The target is a TrmB N-terminal domain-containing transcription regulator from Asgard archaea.

Target sequence: MSVKKEKRAQPCLVDLPETIIKSLDHGSCRCEFLECNYKVCPIFDFVFGLKCTHVNIYFYALQERRSIMDIANRVNKDRTTAVRLVQSMIKQGLITMEKEPLENGGIKNMYSAIPQEVLKDKLKETMENVEIAVDHLIKQDWTVVKVINPKA

Starting binder: SLERIIDAAIYAADKFMEAAKGGGKKDRVLYNKLKANKKKLKKIKKANKKGKDVKDALKKTIKDIVNIFKEMVDLFPEDDDQ

Structure prediction before any mutation:
Amino acid sequence: MSVKKEKRAQPCLVDLPETIIKSLDHGSCRCEFLECNYKVCPIFDFVFGLKCTHVNIYFYALQERRSIMDIANRVNKDRTTAVRLVQSMIKQGLITMEKEPLENGGIKNMYSAIPQEVLKDKLKETMENVEIAVDHLIKQDWTVVKVINPKA
Amino acid sequence: SLERIIDAAIYAADKFMEAAKGGGKKDRVLYNKLKANKKKLKKIKKANKKGKDVKDALKKTIKDIVNIFKEMVDLFPEDDDQ
């Protein structure tokens, strides 16, 4: 019986971004809301593991700051779903949050997309890192496991 | 394994081709470059299965695909259609 290796949490010499690795298992995506009309949808899916709904949120929040209810209405989702979508985008560094004081003294969370030029730099950097990681994997001798143990 | 790396590169080329499809003249050039590189990857896959050393060819092809991706990103969003 061969060793069941791919299912174990093993240290890797070079790591690929998790979202790119998961893209290998993705079937074709058909976004119910957007029908994958944005040119960047395949790129968002491949690089970030995000869907066309997230792309819609990105461009909507790029125009101006948006409340969570603005976003929920834009993508036709309830508030809880919109929060989940926005939080995943914040985790990827695509959306930032700031607090806005209200005239009555309350506070409201407002969300903005990172500028397009910042997004472009992020995309290029991610793929450069993937290339470097893949180069290391290609150089690896698949018949010999080299243990890297630098007692630094 | 090398086969998984080759398959991942083919998948990436397909996704990038999908993003370039239907664009302007520059996008069509990038689409055709990706298609040519995808064809190279399929040849690399066959050679790898025959036990040939494909490491250099694979590295070069992946580098070419990454450079095409960077060019494609620079075209975003020349067509800022919503």

All structures and effects on binding here are a prediction model's estimates, and none has been measured.

## Trial 1: Lys63

The binder's Lys63 rests against the target's Glu131. What happens if we change Lys63 to Asn?

Prediction: The replacement is harmless, and the starting design remains the baseline. Asn hydrogen-bonds to Glu131, so a positive charge seems optional here.

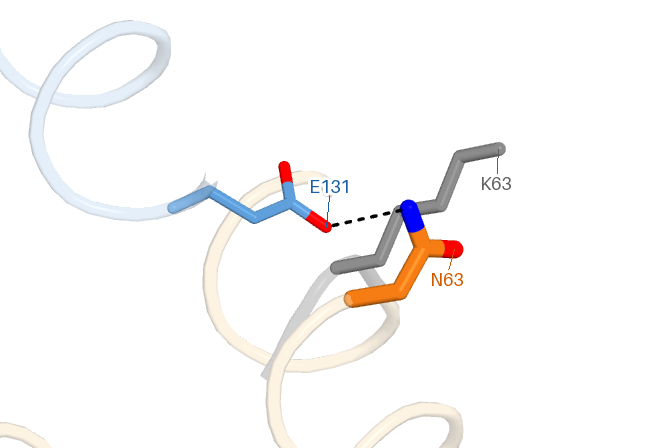
Lys63 to Asn beside Glu131, with the old side chain gray, the new one orange and target residues blue. The close-ups each come from a single predicted structure, whose polar contacts are dashed; the text follows the consensus of the predictions, so the two can differ.

## Trial 2: Phe69

On the same helix, Phe69 contacts the target's Ile43, Leu123 and Met127. What about Phe69 to Leu?

Prediction: The design ranks far worse and can no longer be placed reliably on the target. Leu is also hydrophobic, but probably too small to bridge this patch.

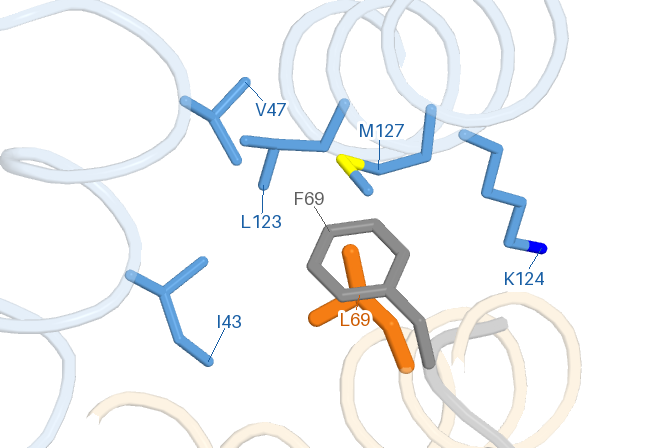
Phe69 to Leu among target residues Ile43, Val47, Leu123, Lys124 and Met127.

## Trial 3: Lys63

Back beside the target's Glu131, how does Lys63 to Arg fare?

Prediction: The ranking holds steady. Arg forms a salt bridge with Glu131, while the binder's Phe76 loses the target's Ile43. An exposed ion pair may gain little over contact with water.

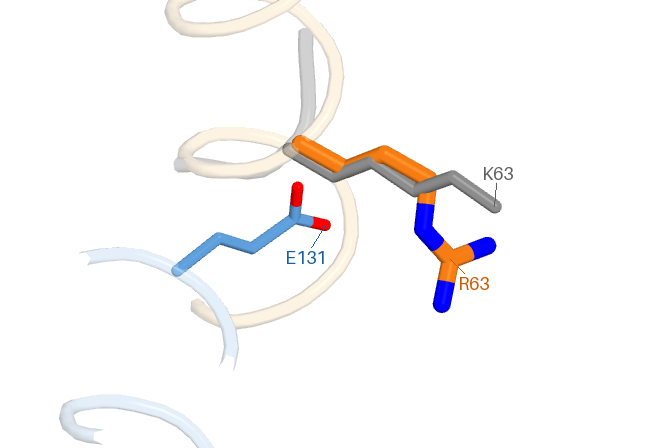
Lys63 to Arg with the target's Glu131.

## Trial 4: Ala8 and Ile62

The binder's Ala8 grazes the target's Leu24, and its Ile62 grazes the target's Val134 and Ile138. What do Ala8 to Lys and Ile62 to Glu do together?

Prediction: The pair is very harmful, leaving no dependable model of the complex. Charges are probably costly in such hydrophobic surroundings, though either replacement could be responsible.

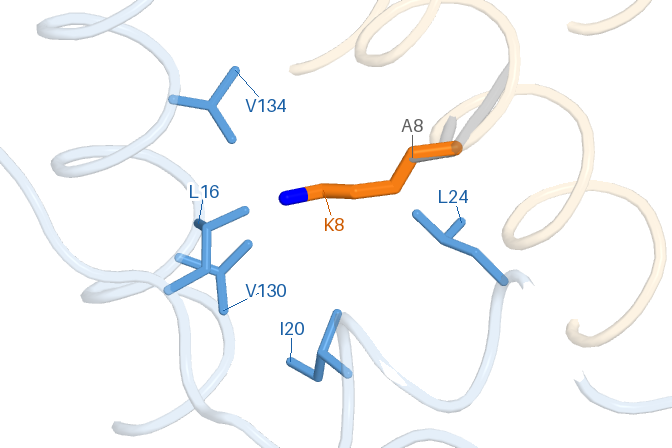
Ala8 to Lys, overlaid on the earlier pose, with target residues including Ile20, Leu24 and Val134.

## Trial 5: Lys63

What if the side chain against the target's Glu131 becomes aromatic, with Lys63 to Tyr?

Prediction: The modelled interface deteriorates. Tyr still touches Glu131, but the binder moves, bringing its Pro77 against the target's Lys120. A rigid ring may fit less easily here than Lys, Arg or the small Asn.

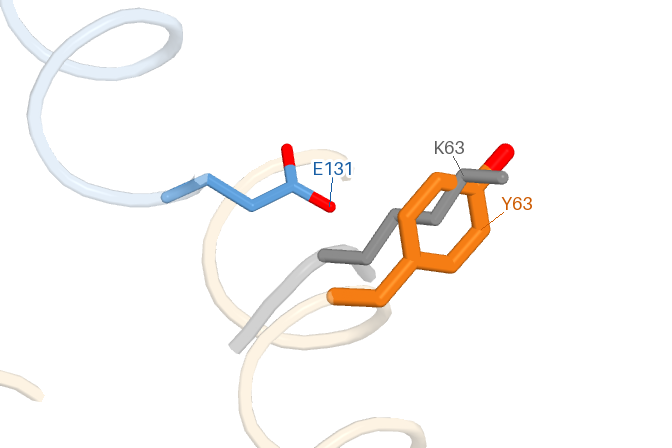
Lys63 to Tyr next to the target's Glu131.

## Trial 6: Ala8

Ala8 makes only glancing contact with the target's Leu24. What does Ala8 to Ile do?

Prediction: It is expected neither to help nor to hurt. Ile reaches the target's Ile20, while the binder repositions and its Phe76 loses the target's Ile43. There seems to be room for hydrophobic bulk, but no net reward.

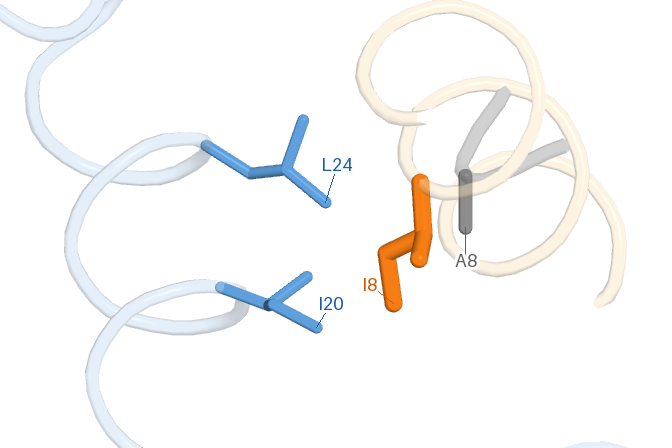
Ala8 to Ile near the target's Ile20 and Leu24.

## Trial 7: Gly22 and Pro77

The binder's Gly22 has no consistent partner, and Pro77 brushes the target's Gln116 and Lys120. What comes of Gly22 to Met with Pro77 to Ser?

Prediction: The design ranks better and becomes the baseline. Met lies against the target's Asn37, Tyr38 and Lys39, while Ser only skims Gln116. The binder resettles, and its Phe76 gains contact with Lys39. Met covering this target loop is a plausible explanation, but neither replacement is tested alone.

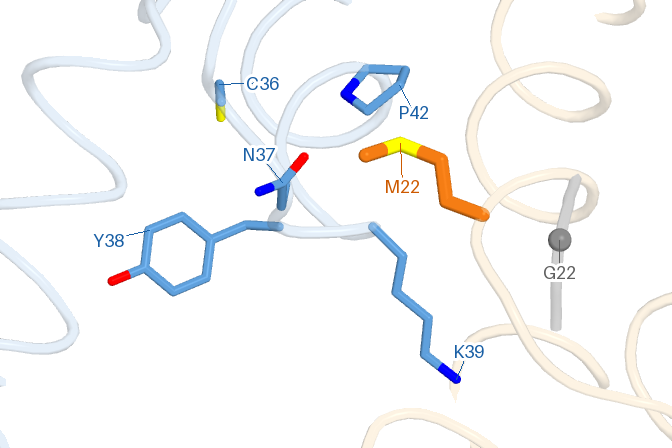
Gly22 to Met by the target's Asn37, Tyr38, Lys39 and Pro42, with the old binder overlaid on the new pose.

## Trial 8: Ala19

A helical turn from the binder's Met22, Ala19 sits against the target's Pro42 and Ile43. How about Ala19 to Ser?

Prediction: The modelled interface improves, and Ser19 joins the baseline. It keeps both contacts and hydrogen-bonds to the backbone of the target's Lys39. Ser is probably small enough to preserve the fit while giving its hydroxyl a partner.

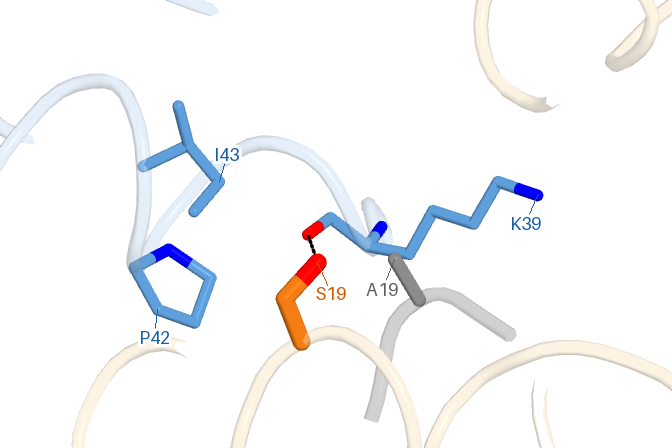
Ala19 to Ser with the target's Lys39, Pro42 and Ile43.

## Trial 9: Asn37 and Lys55

The binder's Asn37 makes no lasting target contact, while Lys55 leans on the target's Ile138. What follows from Asn37 to Asp and Lys55 to Arg?

Prediction: The pair is harmless, and the baseline stays. Asp finds no partner. The binder shifts, and Arg touches the target's Trp142 as well as Ile138, an extra contact that apparently adds little.

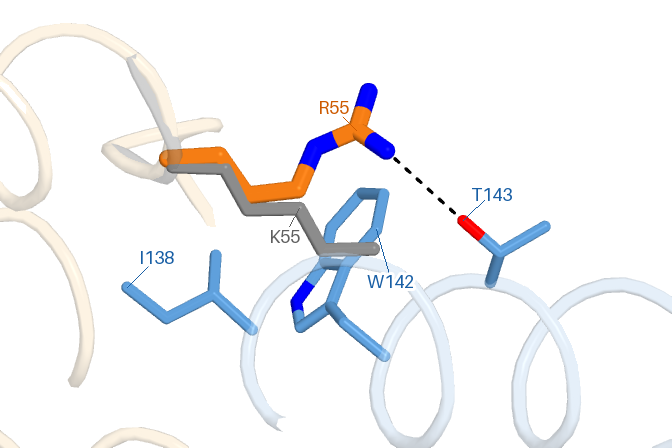
Lys55 to Arg near the target's Ile138, Trp142 and Thr143, with the old binder overlaid on the new pose.

## Trial 10: Glu18 and Asp64

The binder's Glu18 touches the target's Pro42, and Asp64 has no regular partner. Do Glu18 to Met and Asp64 to Ser matter?

Prediction: The ranking is about the same. Met18 keeps Pro42, Ser64 stays uninvolved, and the binder's Met22 picks up the target's Tyr38. The contact at position 18 probably relies on side-chain carbons, which both Glu and Met supply.

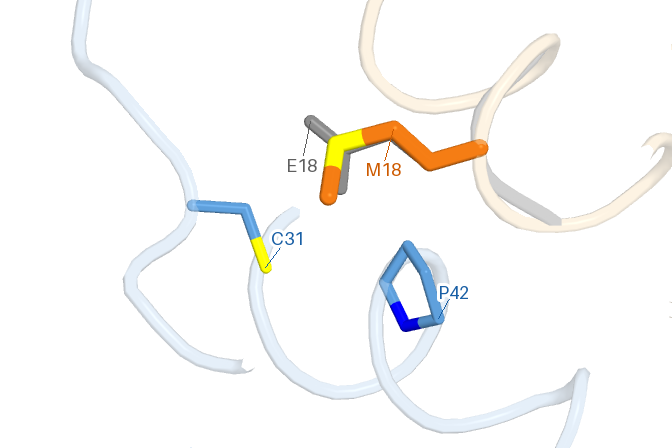
Glu18 to Met by the target's Cys31 and Pro42, with the old binder overlaid on the new pose.

## Trial 11: Ser19 and Val66

Ser19 hydrogen-bonds to the target's Lys39 backbone, and Val66 contacts the target's Met127 and Glu131. What about Ser19 to Ala with Val66 to Ile?

Prediction: This combination is expected to hurt. Ile keeps Val's partners, and Ala still touches the target's Pro42 and Ile43, but the hydrogen bond is gone. Given trial 8, that loss could suffice, leaving Ile's own effect unclear.

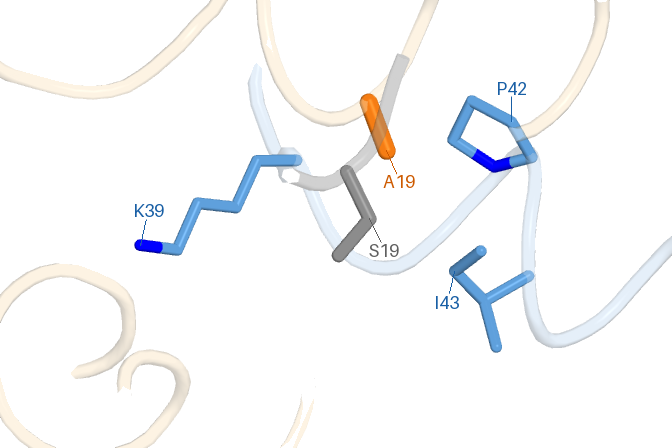
Ser19 to Ala beside the target's Lys39, Pro42 and Ile43.

## Trial 12: Ile5 and Ser19

The binder's Ile5 nestles against the target's Leu137 and Ile138. What if Ile5 to Ala accompanies Ser19 to Ala, at the target's Lys39 backbone?

Prediction: The modelled interface deteriorates sharply. The hydrogen bond disappears, and Ala5 scarcely reaches Leu137. The binder's Leu2, Met22 and Phe76 also lose the target's Ile138, Pro42 and Lys39, respectively. The drop exceeds the difference between Ala19 and Ser19 alone, suggesting that Ile5 helps anchor its end of the helix.

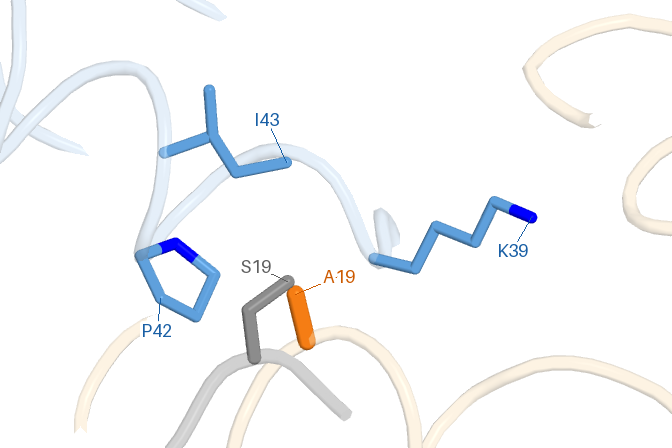
Ser19 to Ala, one of this trial's replacements, with the target's Lys39, Pro42 and Ile43.

## Trial 13: Phe76 and Ser77

Phe76 contacts the target's Lys39, Val40, Ile43 and Leu123, and in the baseline Ser77 hydrogen-bonds to the target's Lys120. How do Phe76 to Leu and Ser77 to Asp fare?

Prediction: Together they are harmless. Leu retains only Lys39 and Val40, and the binder's Phe16 and Met22 lose the target's Ile43 and Pro42, respectively. Asp forms a salt bridge with Lys120 but approaches the target's negative Glu117. Gains and losses may cancel.

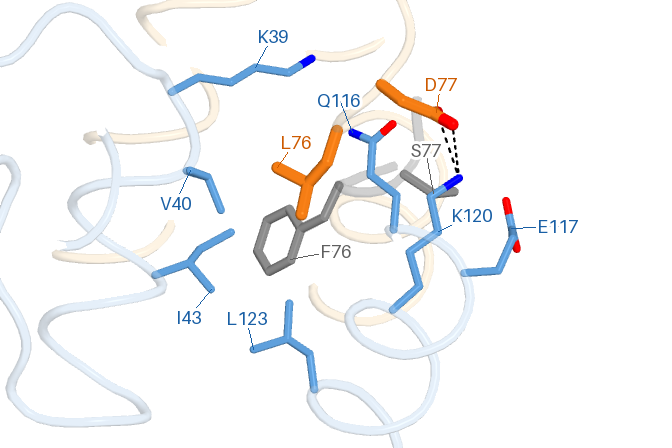
Phe76 to Leu and Ser77 to Asp, with target residues including Lys39, Val40, Glu117 and Lys120.

## Trial 14: Lys15 and Phe76

Lys15 lies along the target's Pro42 and Phe46 and forms a salt bridge with its Asp45. What about Lys15 to Arg, together with Phe76 to Ile by the target's Val40 and Ile43?

Prediction: The design ranks level with the baseline. Arg preserves Lys's interactions. The binder moves, Ile76 touches only Val40, and the binder's Phe16 loses Ile43. Position 76 again appears to manage without a ring.

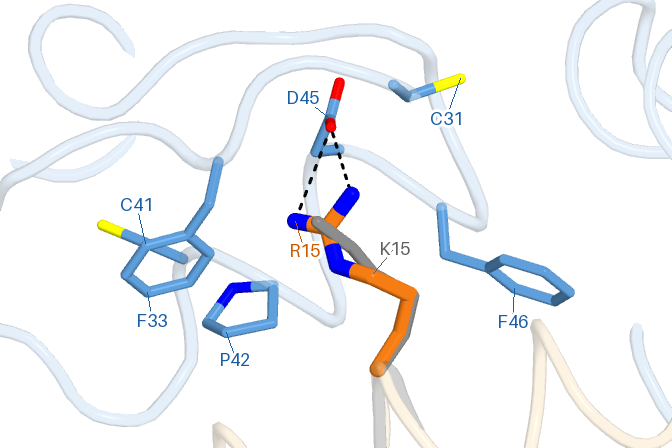
Lys15 to Arg near the target's Pro42, Asp45 and Phe46, with the old binder overlaid on the new pose.

## Trial 15: Lys38 and Lys55

The binder's Lys38 has no stable partner, while Lys55 meets the target's Ile138. What do Lys38 to Arg and Lys55 to Ala change?

Prediction: Little changes in the ranking. Arg stays unengaged and Ala nearly loses Ile138, so a long side chain at position 55 looks dispensable.

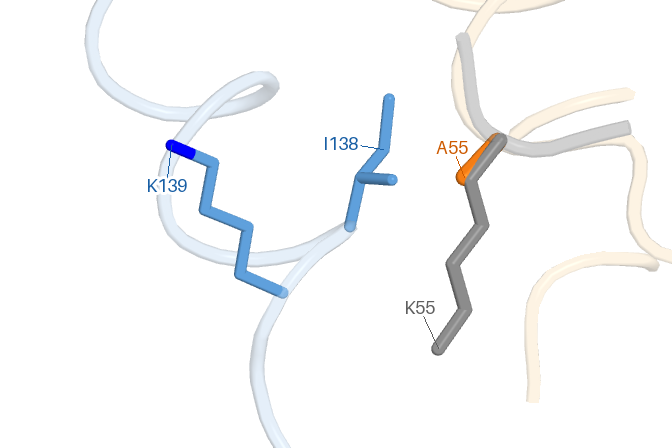
Lys55 to Ala near the target's Ile138 and Lys139.

## Trial 16: Phe16

The binder's Phe16 sits among the target's Ile43, Phe46 and Met127. What is the effect of Phe16 to Tyr?

Prediction: The replacement is harmful. Tyr keeps Ile43 and Phe46 but loses Met127, and the binder's Ile5 and Phe76 lose the target's Leu137 and Lys39, respectively. Unlike at position 19, the added hydroxyl finds no hydrogen bond to the target, and it probably disturbs a hydrophobic fit.

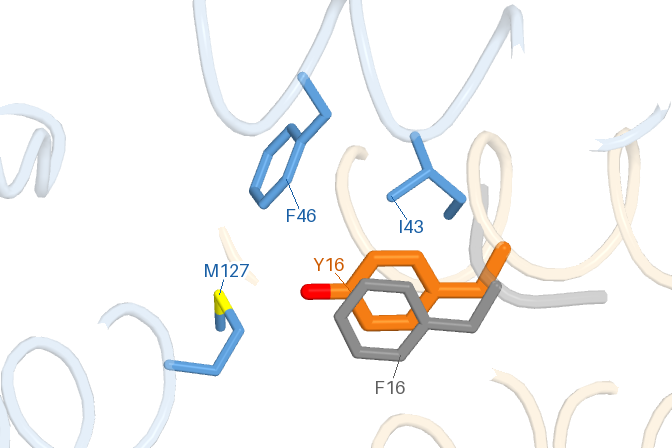
Phe16 to Tyr among the target's Ile43, Phe46 and Met127.

## Trial 17: Leu2

Near the binder's N-terminus, Leu2 touches the target's Ile138. What happens with Leu2 to Arg?

Prediction: It makes no appreciable difference. Arg only brushes the target's Asp141, and the binder's Lys59 also loses Ile138. These contacts seem peripheral.

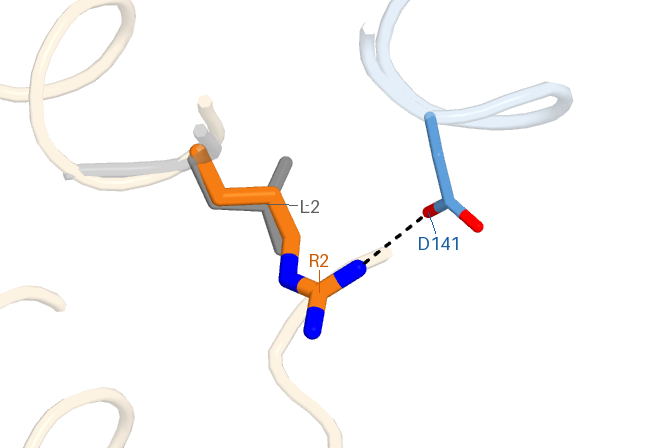
Leu2 to Arg near the target's Asp141, with the old binder overlaid on the new pose.

## Trial 18: Asp79

Asp79 pairs with the target's Lys39 in the starting design but has no steady partner in the baseline. What about Asp79 to Glu?

Prediction: The design ranks about the same. The longer acid finds no partner either. The binder's Ile5 loses the target's Leu137, a distant change with no obvious cause.

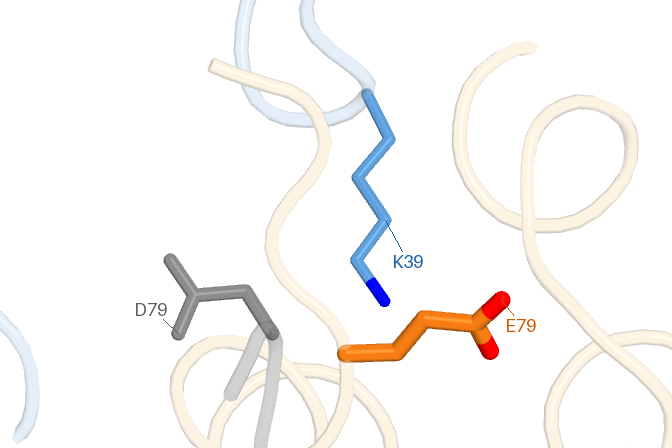
Asp79 to Glu with the target's Lys39, the old binder overlaid on the new pose.

## What the target wants

The best design comes from trial 8 and carries Ala19 to Ser, Gly22 to Met and Pro77 to Ser. It ranks better than the start, and its interface is modelled with confidence.

Final binder: SLERIIDAAIYAADKFMESAKMGGKKDRVLYNKLKANKKKLKKIKKANKKGKDVKDALKKTIKDIVNIFKEMVDLFSEDDDQ

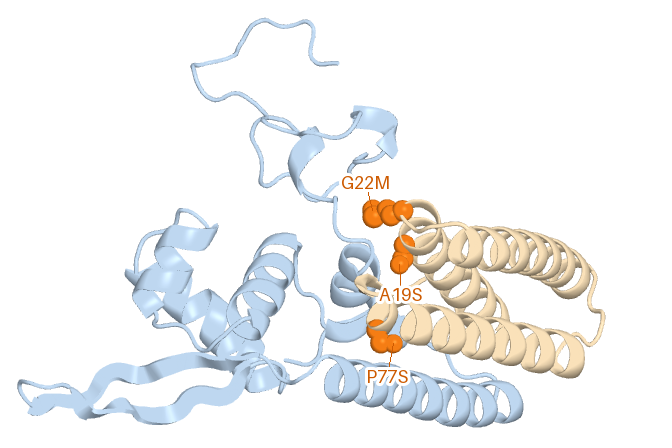
The final complex, with the target pale blue, the binder pale orange and the changed side chains as orange spheres.

The predictions favor Phe at binder positions 16 and 69, covering the target's hydrophobic surface of Ile43, Phe46, Leu123 and Met127. A bulky hydrophobic residue at position 5, against the target's Leu137 and Ile138, probably matters too. At the target's Lys39 loop, they favor Ser19 for its backbone hydrogen bond, along with Met22, whose benefit is seen only together with Ser77.

Binder positions 2, 18, 55 and 76 appear more forgiving. Position 15 accepts Lys or Arg opposite the target's Asp45, and position 63 accepts Lys, Arg or Asn opposite its Glu131. The changes predicted to be worth avoiding are Leu at 69, Tyr at 16 or 63, Ala at 19 (especially with Ala at 5), and the combination of Lys at 8 and Glu at 62.